The target is an excisionase-family DNA binding domain protein from Sulfobacillus, possibly a single domain of it: MDSYPVLLTAQEAADILRVSRWRVYDLISQNVIPVIRFGRQVRIPRDKLWDLIQAPSPANPVRSRDGG

The starting binder is an 87-residue minibinder: SALDALMEELYNAEGGGTAYGLALAIANPDIFSKALKKYGFNVSEEAVKEFAKEVAEEAKKIKEEPDEDAALFKLYLMVKRFLEENQ

Backbone model:
Amino acid sequence: MDSYPVLLTAQEAADILRVSRWRVYDLISQNVIPVIRFGRQVRIPRDKLWDLIQAPSPANPVRSRDGG
Amino acid sequence: SALDALMEELYNAEGGGTAYGLALAIANPDIFSKALKKYGFNVSEEAVKEFAKEVAEEAKKIKEEPDEDAALFKLYLMVKRFLEENQ
């Protein structure tokens, strides 16, 4: 699992979640996925993303059938 | 979603797989309007032309600060807001 950095790009997060990058941007805009900003750069903390994936919920918002 | 499909087509087919190319595709009213119609968005030609001017200014910023993910995120938000305000 060391193949992913501690801070993910939106595309790397999209690959993990198996959704489009546009869906990840939407989730960020809705404050579902936390980000760290460095000027214009946005990064997703890997550990925070894994915490969201592990949450036991029937309506986990990080996964969507619309994300293609 | 229709928005995701729109962005993906503009990014890959018209934009050549770069944020700058995507911005230029959106800033071309003929390209953007055709893509909007294909995915079922109802937006006036006047609104598209005005938005194109805004995106052209953003394209200049993208060229100045190279971060593909940041640029793609900004462009996504700009298009999303545009559609929310003009449908």

The site combines a target helix, carrying R21, W22, Y25, D26 and I28, with a loop and strand carrying R40, Q41 and V42. Helix 1 of the binder rests on target W22, helix 5 lies along the target helix, and the loop before helix 5 reaches target R40 and Q41. All structures and binding effects here are computed predictions, not measurements.

The first variant, K to E at position 60, performs about as well as the starting design in silico. Neither side chain keeps a contact with the target from this spot on binder helix 4, which probably explains why the charge reversal is tolerated. The starting design remains the running best, and only a variant that outperforms it will replace it.

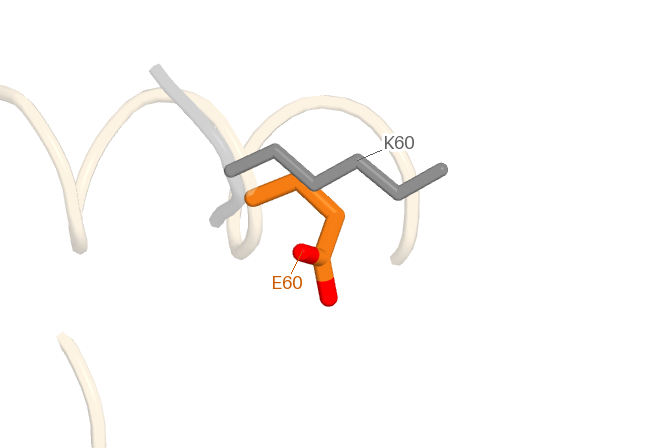
K to E at position 60, with the old side chain gray and the new one orange; target residues, blue in close-ups, are too distant to appear here. Each close-up shows one of several predicted models, with close polar atoms joined by dashes; some don't hold up in repeat predictions, and the text doesn't count them.

Combining M to L at position 7 with D to L at position 69 gives a variant that underperforms severely. In the running best, binder M7 on helix 1 touches target W22, and the backbone of binder D69 on helix 5 hydrogen-bonds to target Y25. The variant cannot be placed reliably on the target, so its contacts are unknown, and neither substitution can be blamed alone.

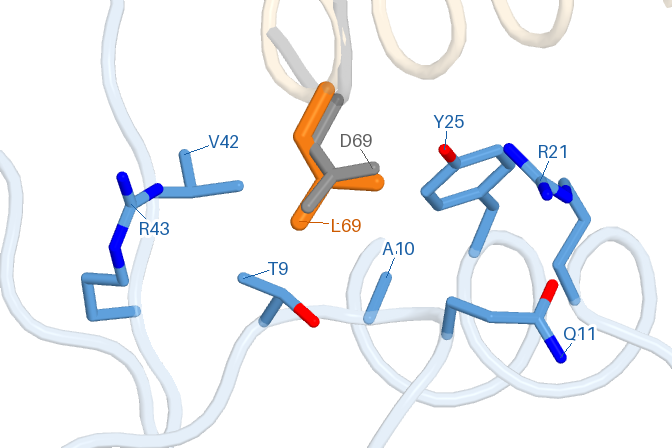
D to L at position 69, overlaid on the earlier pose, near target A10, R21, Y25 and R43.

With K to A at position 61 and Y to F at position 76, the binder outperforms the running best in silico. Position 61, on helix 4, gives up a marginal contact with target R40. On helix 5, F76 keeps the tyrosine's packing against target W22, Y25 and D26, so the hydroxyl appears dispensable. Binder D4, L22 and D69 gain packing with target R23, W22 and Y25, respectively. The credit cannot be divided, and both substitutions are carried forward.

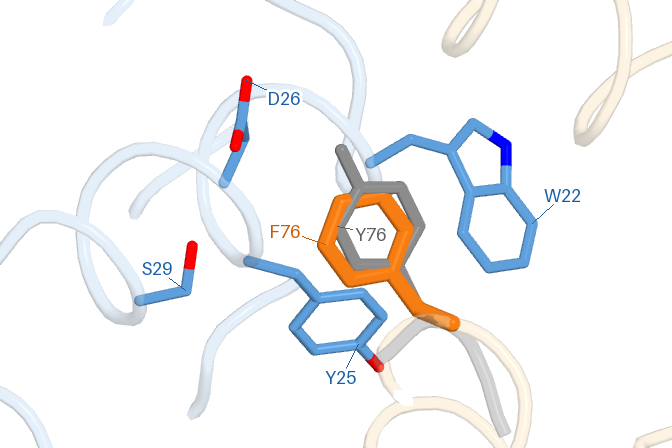
Y to F at position 76, beside target W22, Y25, D26 and S29.

F to M at position 73 comes out level with the running best and is not kept. On helix 5, methionine retains the ring's contacts with target Y25 and I28 but not V42. Elsewhere, hydrogen bonds to target R21 and A10 appear while those to Q41 and S29 disappear. A flexible hydrophobic side chain seems an adequate stand-in here.

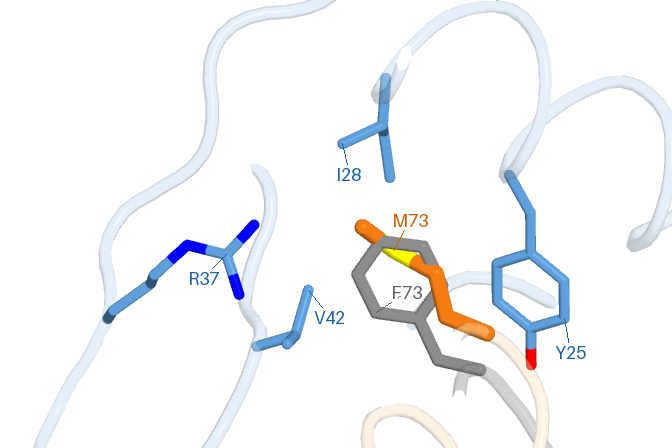
F to M at position 73, with target Y25, I28, R37 and V42.

The pairing of D to K at position 67 and F to E at position 76 underperforms by a wide margin. Binder loop residue 67 trades its hydrogen bond and packing with target Q41 for contact with R40. Binder E76 still touches target W22 and Y25 but puts a negative charge near D26, and the whole binder shifts. Repulsion plausibly contributes, although the two effects are entangled.

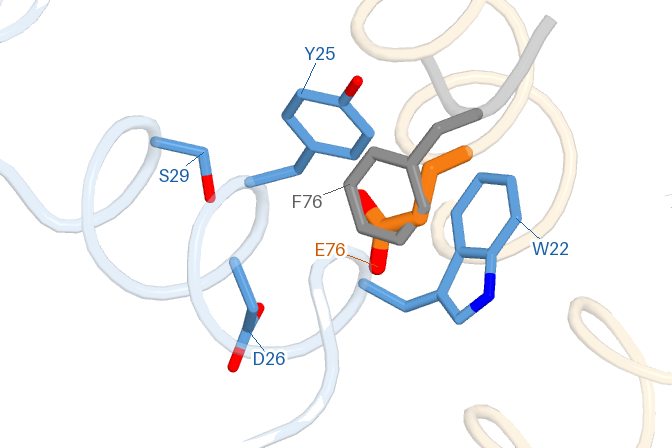
F to E at position 76, facing target W22, Y25, D26 and S29.

Changing L to Y at position 72 makes the binder underperform in silico. Both versions of this helix 5 residue lie against target R21, W22 and Y25, so the contacts do not explain the loss. One possibility is that the space suits leucine better than a larger, rigid ring.

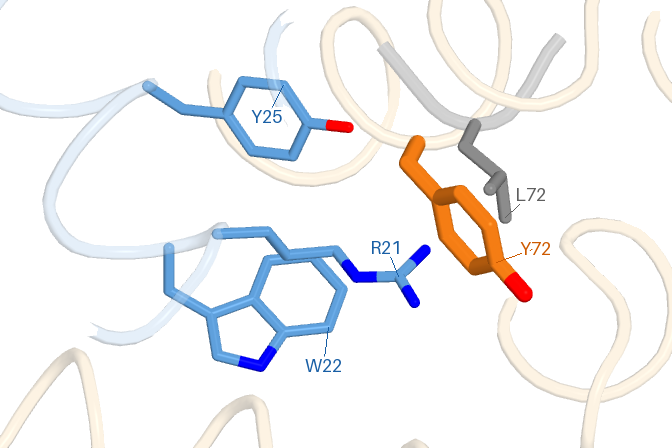
L to Y at position 72, among target R21, W22 and Y25.

A variant with D to T at position 67, D to N at position 69 and L to W at position 72 greatly underperforms. The original residues engage target Q41, Y25 and the R21, W22 and Y25 cluster, respectively, but no dependable arrangement emerges for their replacements. Removing two negative charges or adding a bulky indole could each matter.

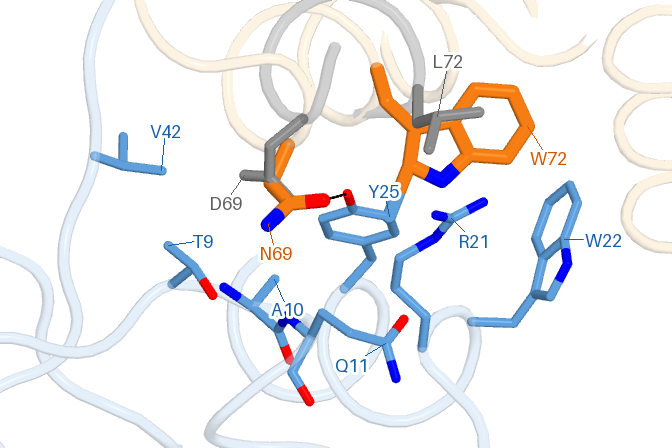
D to N at position 69 and L to W at position 72, near target A10, R21, W22 and Y25.

E to D at position 65 leaves performance essentially unchanged. The shorter acid in the binder loop preserves the salt bridge to target R40, suggesting that either length can reach it. Binder D69 loses its packing against target Y25 at no evident cost. The running best keeps E65.

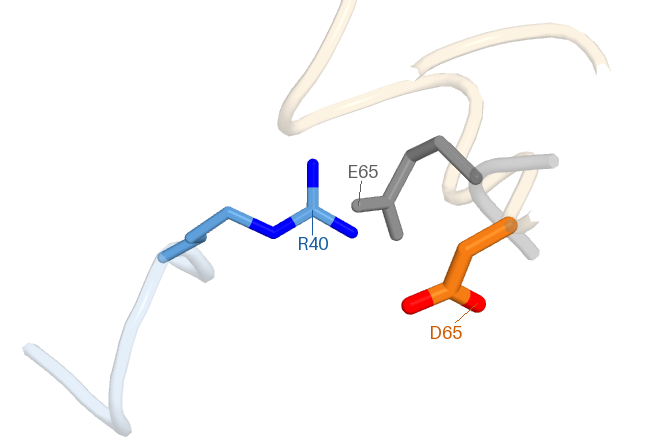
E to D at position 65, next to target R40.

Together, E to R at position 8 and F to I at position 76 underperform badly in silico. On binder helix 1, E8 hydrogen-bonds to target W22, whereas R8 only grazes it. Binder I76 holds on to target Y25 but loses W22 and D26. A branched side chain probably covers less of this surface than a ring, but both substitutions reduce contact with target W22, so either may be responsible.

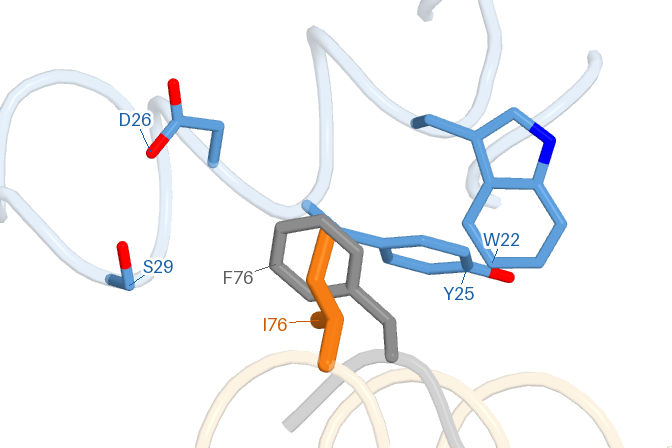
F to I at position 76, with target W22, Y25, D26 and S29.

On its own, F to D at position 76 strongly underperforms the running best. Aspartate still meets target W22 and Y25, but its carboxylate sits close to that of target D26, and binder K80 loses its hydrogen bond to target S29. The likely cost is a lost aromatic surface compounded by repulsion.

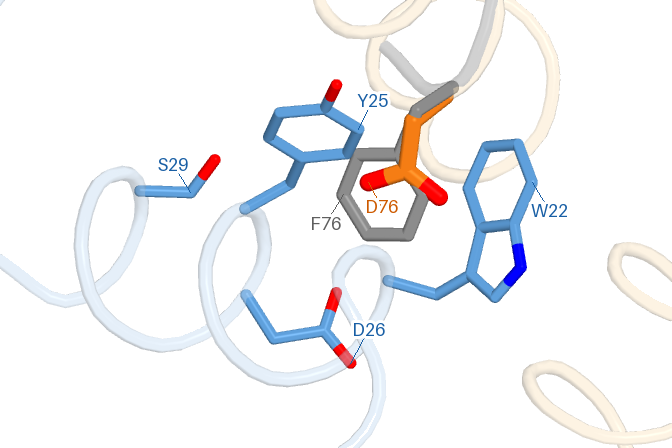
F to D at position 76, beside target W22, Y25, D26 and S29.

The substitution A to V at position 70 outperforms the running best in silico and is carried forward. This helix 5 residue moves its contact from target R40 to V42, a natural hydrophobic partner for valine. Binder Y11 gains a hydrogen bond to target R21, and binder D69 gains one to the backbone of target A10, while some contacts, including the hydrogen bond to target Q41, lapse. The added bulk may seat the helix more snugly against the target strand.

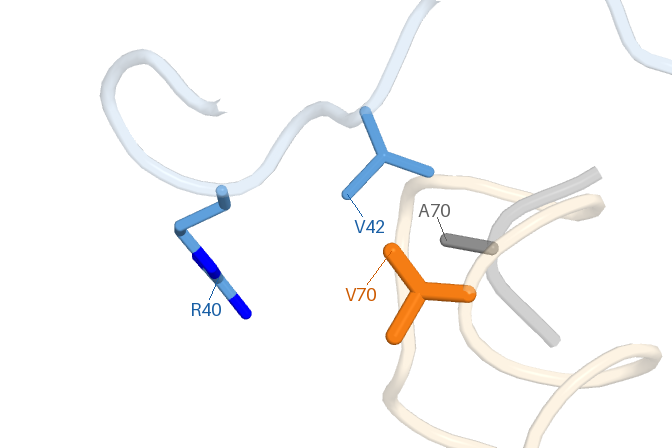
A to V at position 70, with target R40 and V42.

Making A to S at position 52, E to R at position 57 and F to L at position 73 roughly matches the running best, and none is retained. Positions 52 and 57, on binder helix 4, have no persistent target contact before or after. Binder L73 keeps target Y25 and I28 while letting go of S29, which F73 now touches. As with methionine, hydrophobic character seems sufficient.

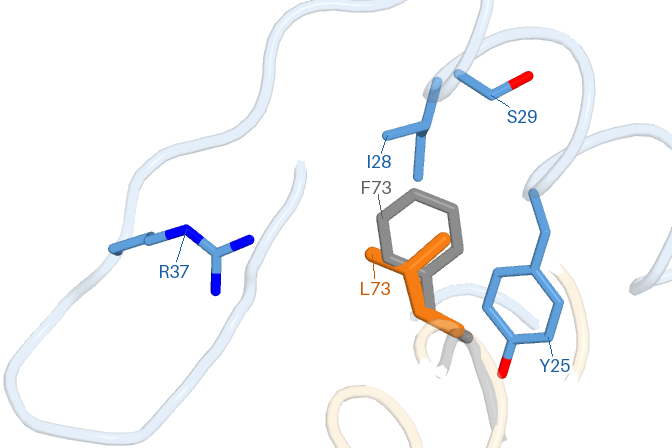
F to L at position 73, near target Y25, I28, S29 and R37.

With F to R at position 76, the variant underperforms heavily. Arginine touches the same target residues, W22, Y25 and D26, and adds a salt bridge to D26, but binder K80 loses its own bridge to that residue. One ion pair thus replaces another, apparently with nothing to repay the loss of the phenyl ring.

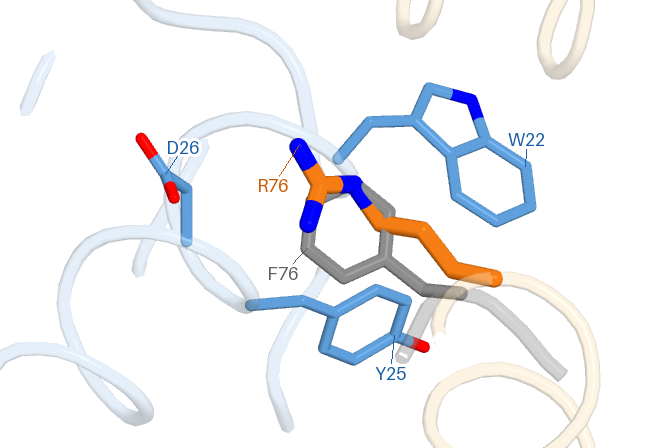
F to R at position 76, against target W22, Y25 and D26.

A variant carrying D to Y at position 4, K to R at position 37 and F to Q at position 51 outperforms the running best in silico. On helix 1, binder D4 hydrogen-bonds to target S20 and touches W22, but lies near the like-charged target D66. Binder Y4 instead spreads across target W22, R23 and D26 and hydrogen-bonds to D26. Binder positions 37 and 51, on helices 3 and 4, make no lasting target contact in either form. Broader packing and relief of repulsion make position 4 a plausible contributor, though no variant isolates it. All three substitutions are carried forward.

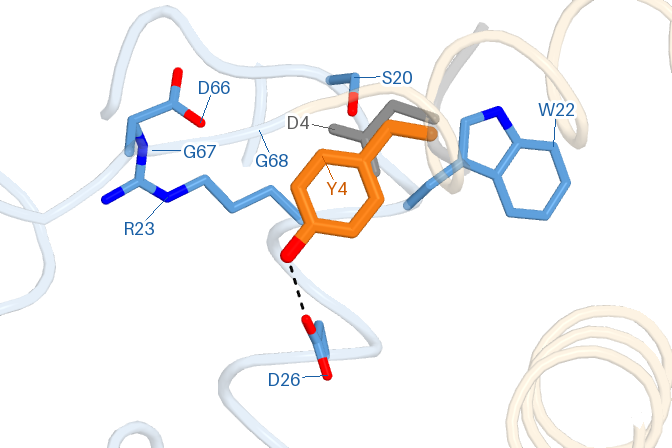
D to Y at position 4, with target S20, W22, R23, D26 and D66.

D to M at position 67 underperforms by a large margin. By now, binder D67 rests against target Q41, hydrogen-bonds to the V42 backbone and forms a salt bridge with R43. Methionine only touches target R40. Binder D69 takes over the bridge to target R43 but leaves A10, suggesting that the loop aspartate both anchors the strand and keeps its neighbours in place.

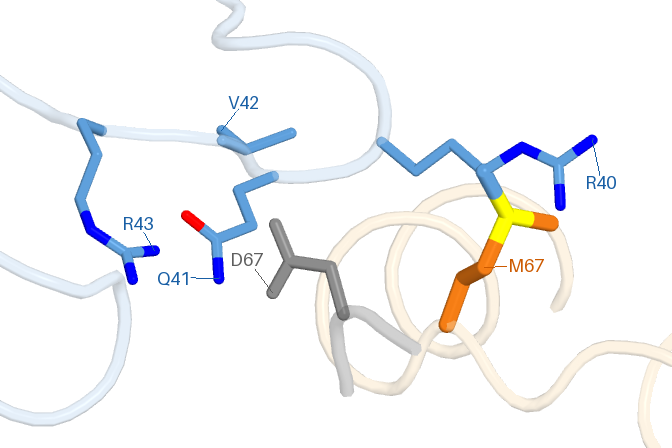
D to M at position 67, alongside target R40, Q41, V42 and R43.

When D to E at position 69 joins L to F at position 72, the variant underperforms in silico. Binder E69 keeps the hydrogen bonds to target A10 and Y25, adding contact with T9 and a salt bridge to R21. Binder F72 has the same partners as leucine. The contacts alone do not account for the decline, although a poorly fitting ring at position 72 would agree with the tyrosine and tryptophan variants.

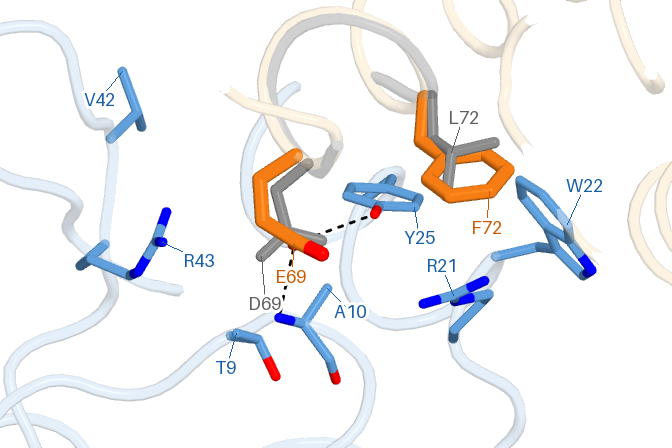
D to E at position 69 and L to F at position 72, near target T9, A10, R21, W22 and Y25.

The variant with F to K at position 76 underperforms sharply. Lysine forms a salt bridge with target D26 and still touches W22, but gives up the packing against Y25. Since both positive and negative residues fare poorly here, the position seems to need an uncharged ring more than a partner for target D26.

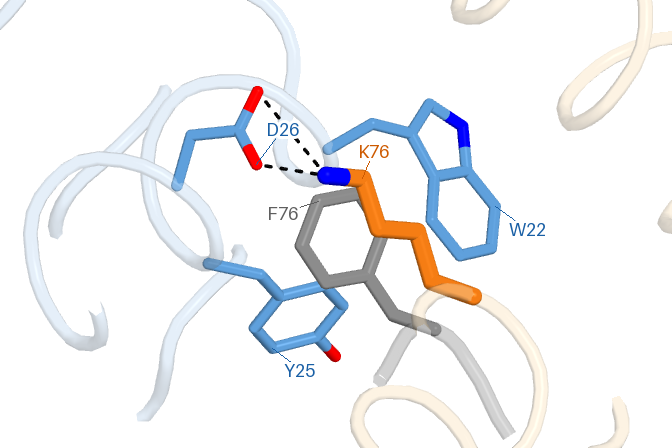
F to K at position 76, facing target W22, Y25 and D26.

E to L at position 8 makes no appreciable difference in silico and is not adopted. The hydrogen bond to target W22 gives way to a glancing contact, while binder D69 gains a salt bridge to target R21. Either that hydrogen bond contributes little or the new bridge offsets its loss.

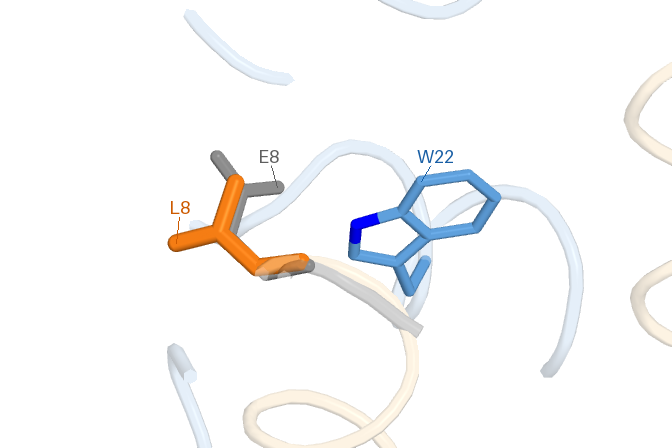
E to L at position 8, beside target W22.

Pairing S to L at position 1 with D to M at position 67 greatly underperforms the running best. The binder's first residue has no stable target contact either way. Binder M67 again exchanges target Q41, V42 and R43 for R40. Because that substitution causes a large loss alone, it probably explains this one too.

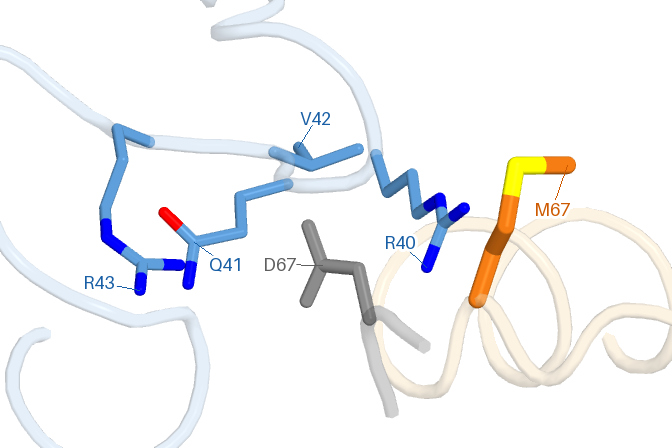
D to M at position 67 in the paired variant, with target R40, Q41, V42 and R43.

The overall best design carries Y4, R37, Q51, A61, V70 and F76, far outperforms the start in silico, and has a confidently predicted interface: SALYALMEELYNAEGGGTAYGLALAIANPDIFSKALRKYGFNVSEEAVKEQAKEVAEEAKAIKEEPDEDVALFKLFLMVKRFLEENQ

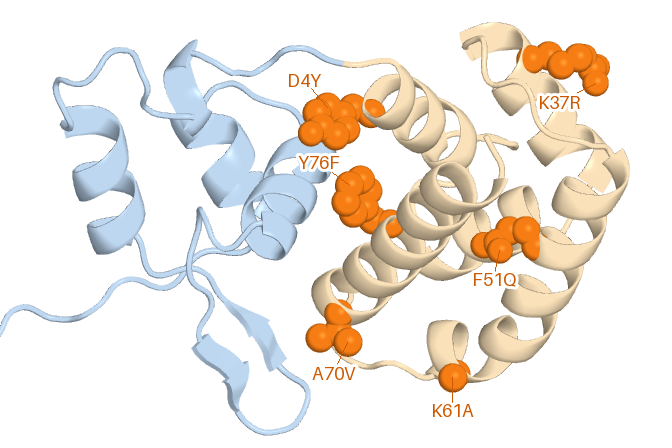
The final complex, with the target pale blue, the binder pale orange and side chains that differ from the start as orange spheres.

The predictions favor a binder that surrounds target W22 and Y25 with hydrophobic side chains of suitable shape. On helix 5, that means phenylalanine at position 76, leucine at 72, and phenylalanine, methionine or leucine at 73, with valine at 70 meeting target V42. Binder Y4, M7, Y11 and L22 complete the cover over target W22, though their separate contributions are untested.

Around this core, the predictions favor aspartate at binder position 67, engaging the backbone of target V42 and the charge of R43. The best model also pairs binder D69 with target A10 and Y25, and binder K80 with target D26 and S29. Binder positions 8, 60 and 65 tolerate the single substitutions tried. The changes to avoid, by these predictions, are a charge of either sign at position 76, an aromatic ring at 72 and loss of the acid at 67.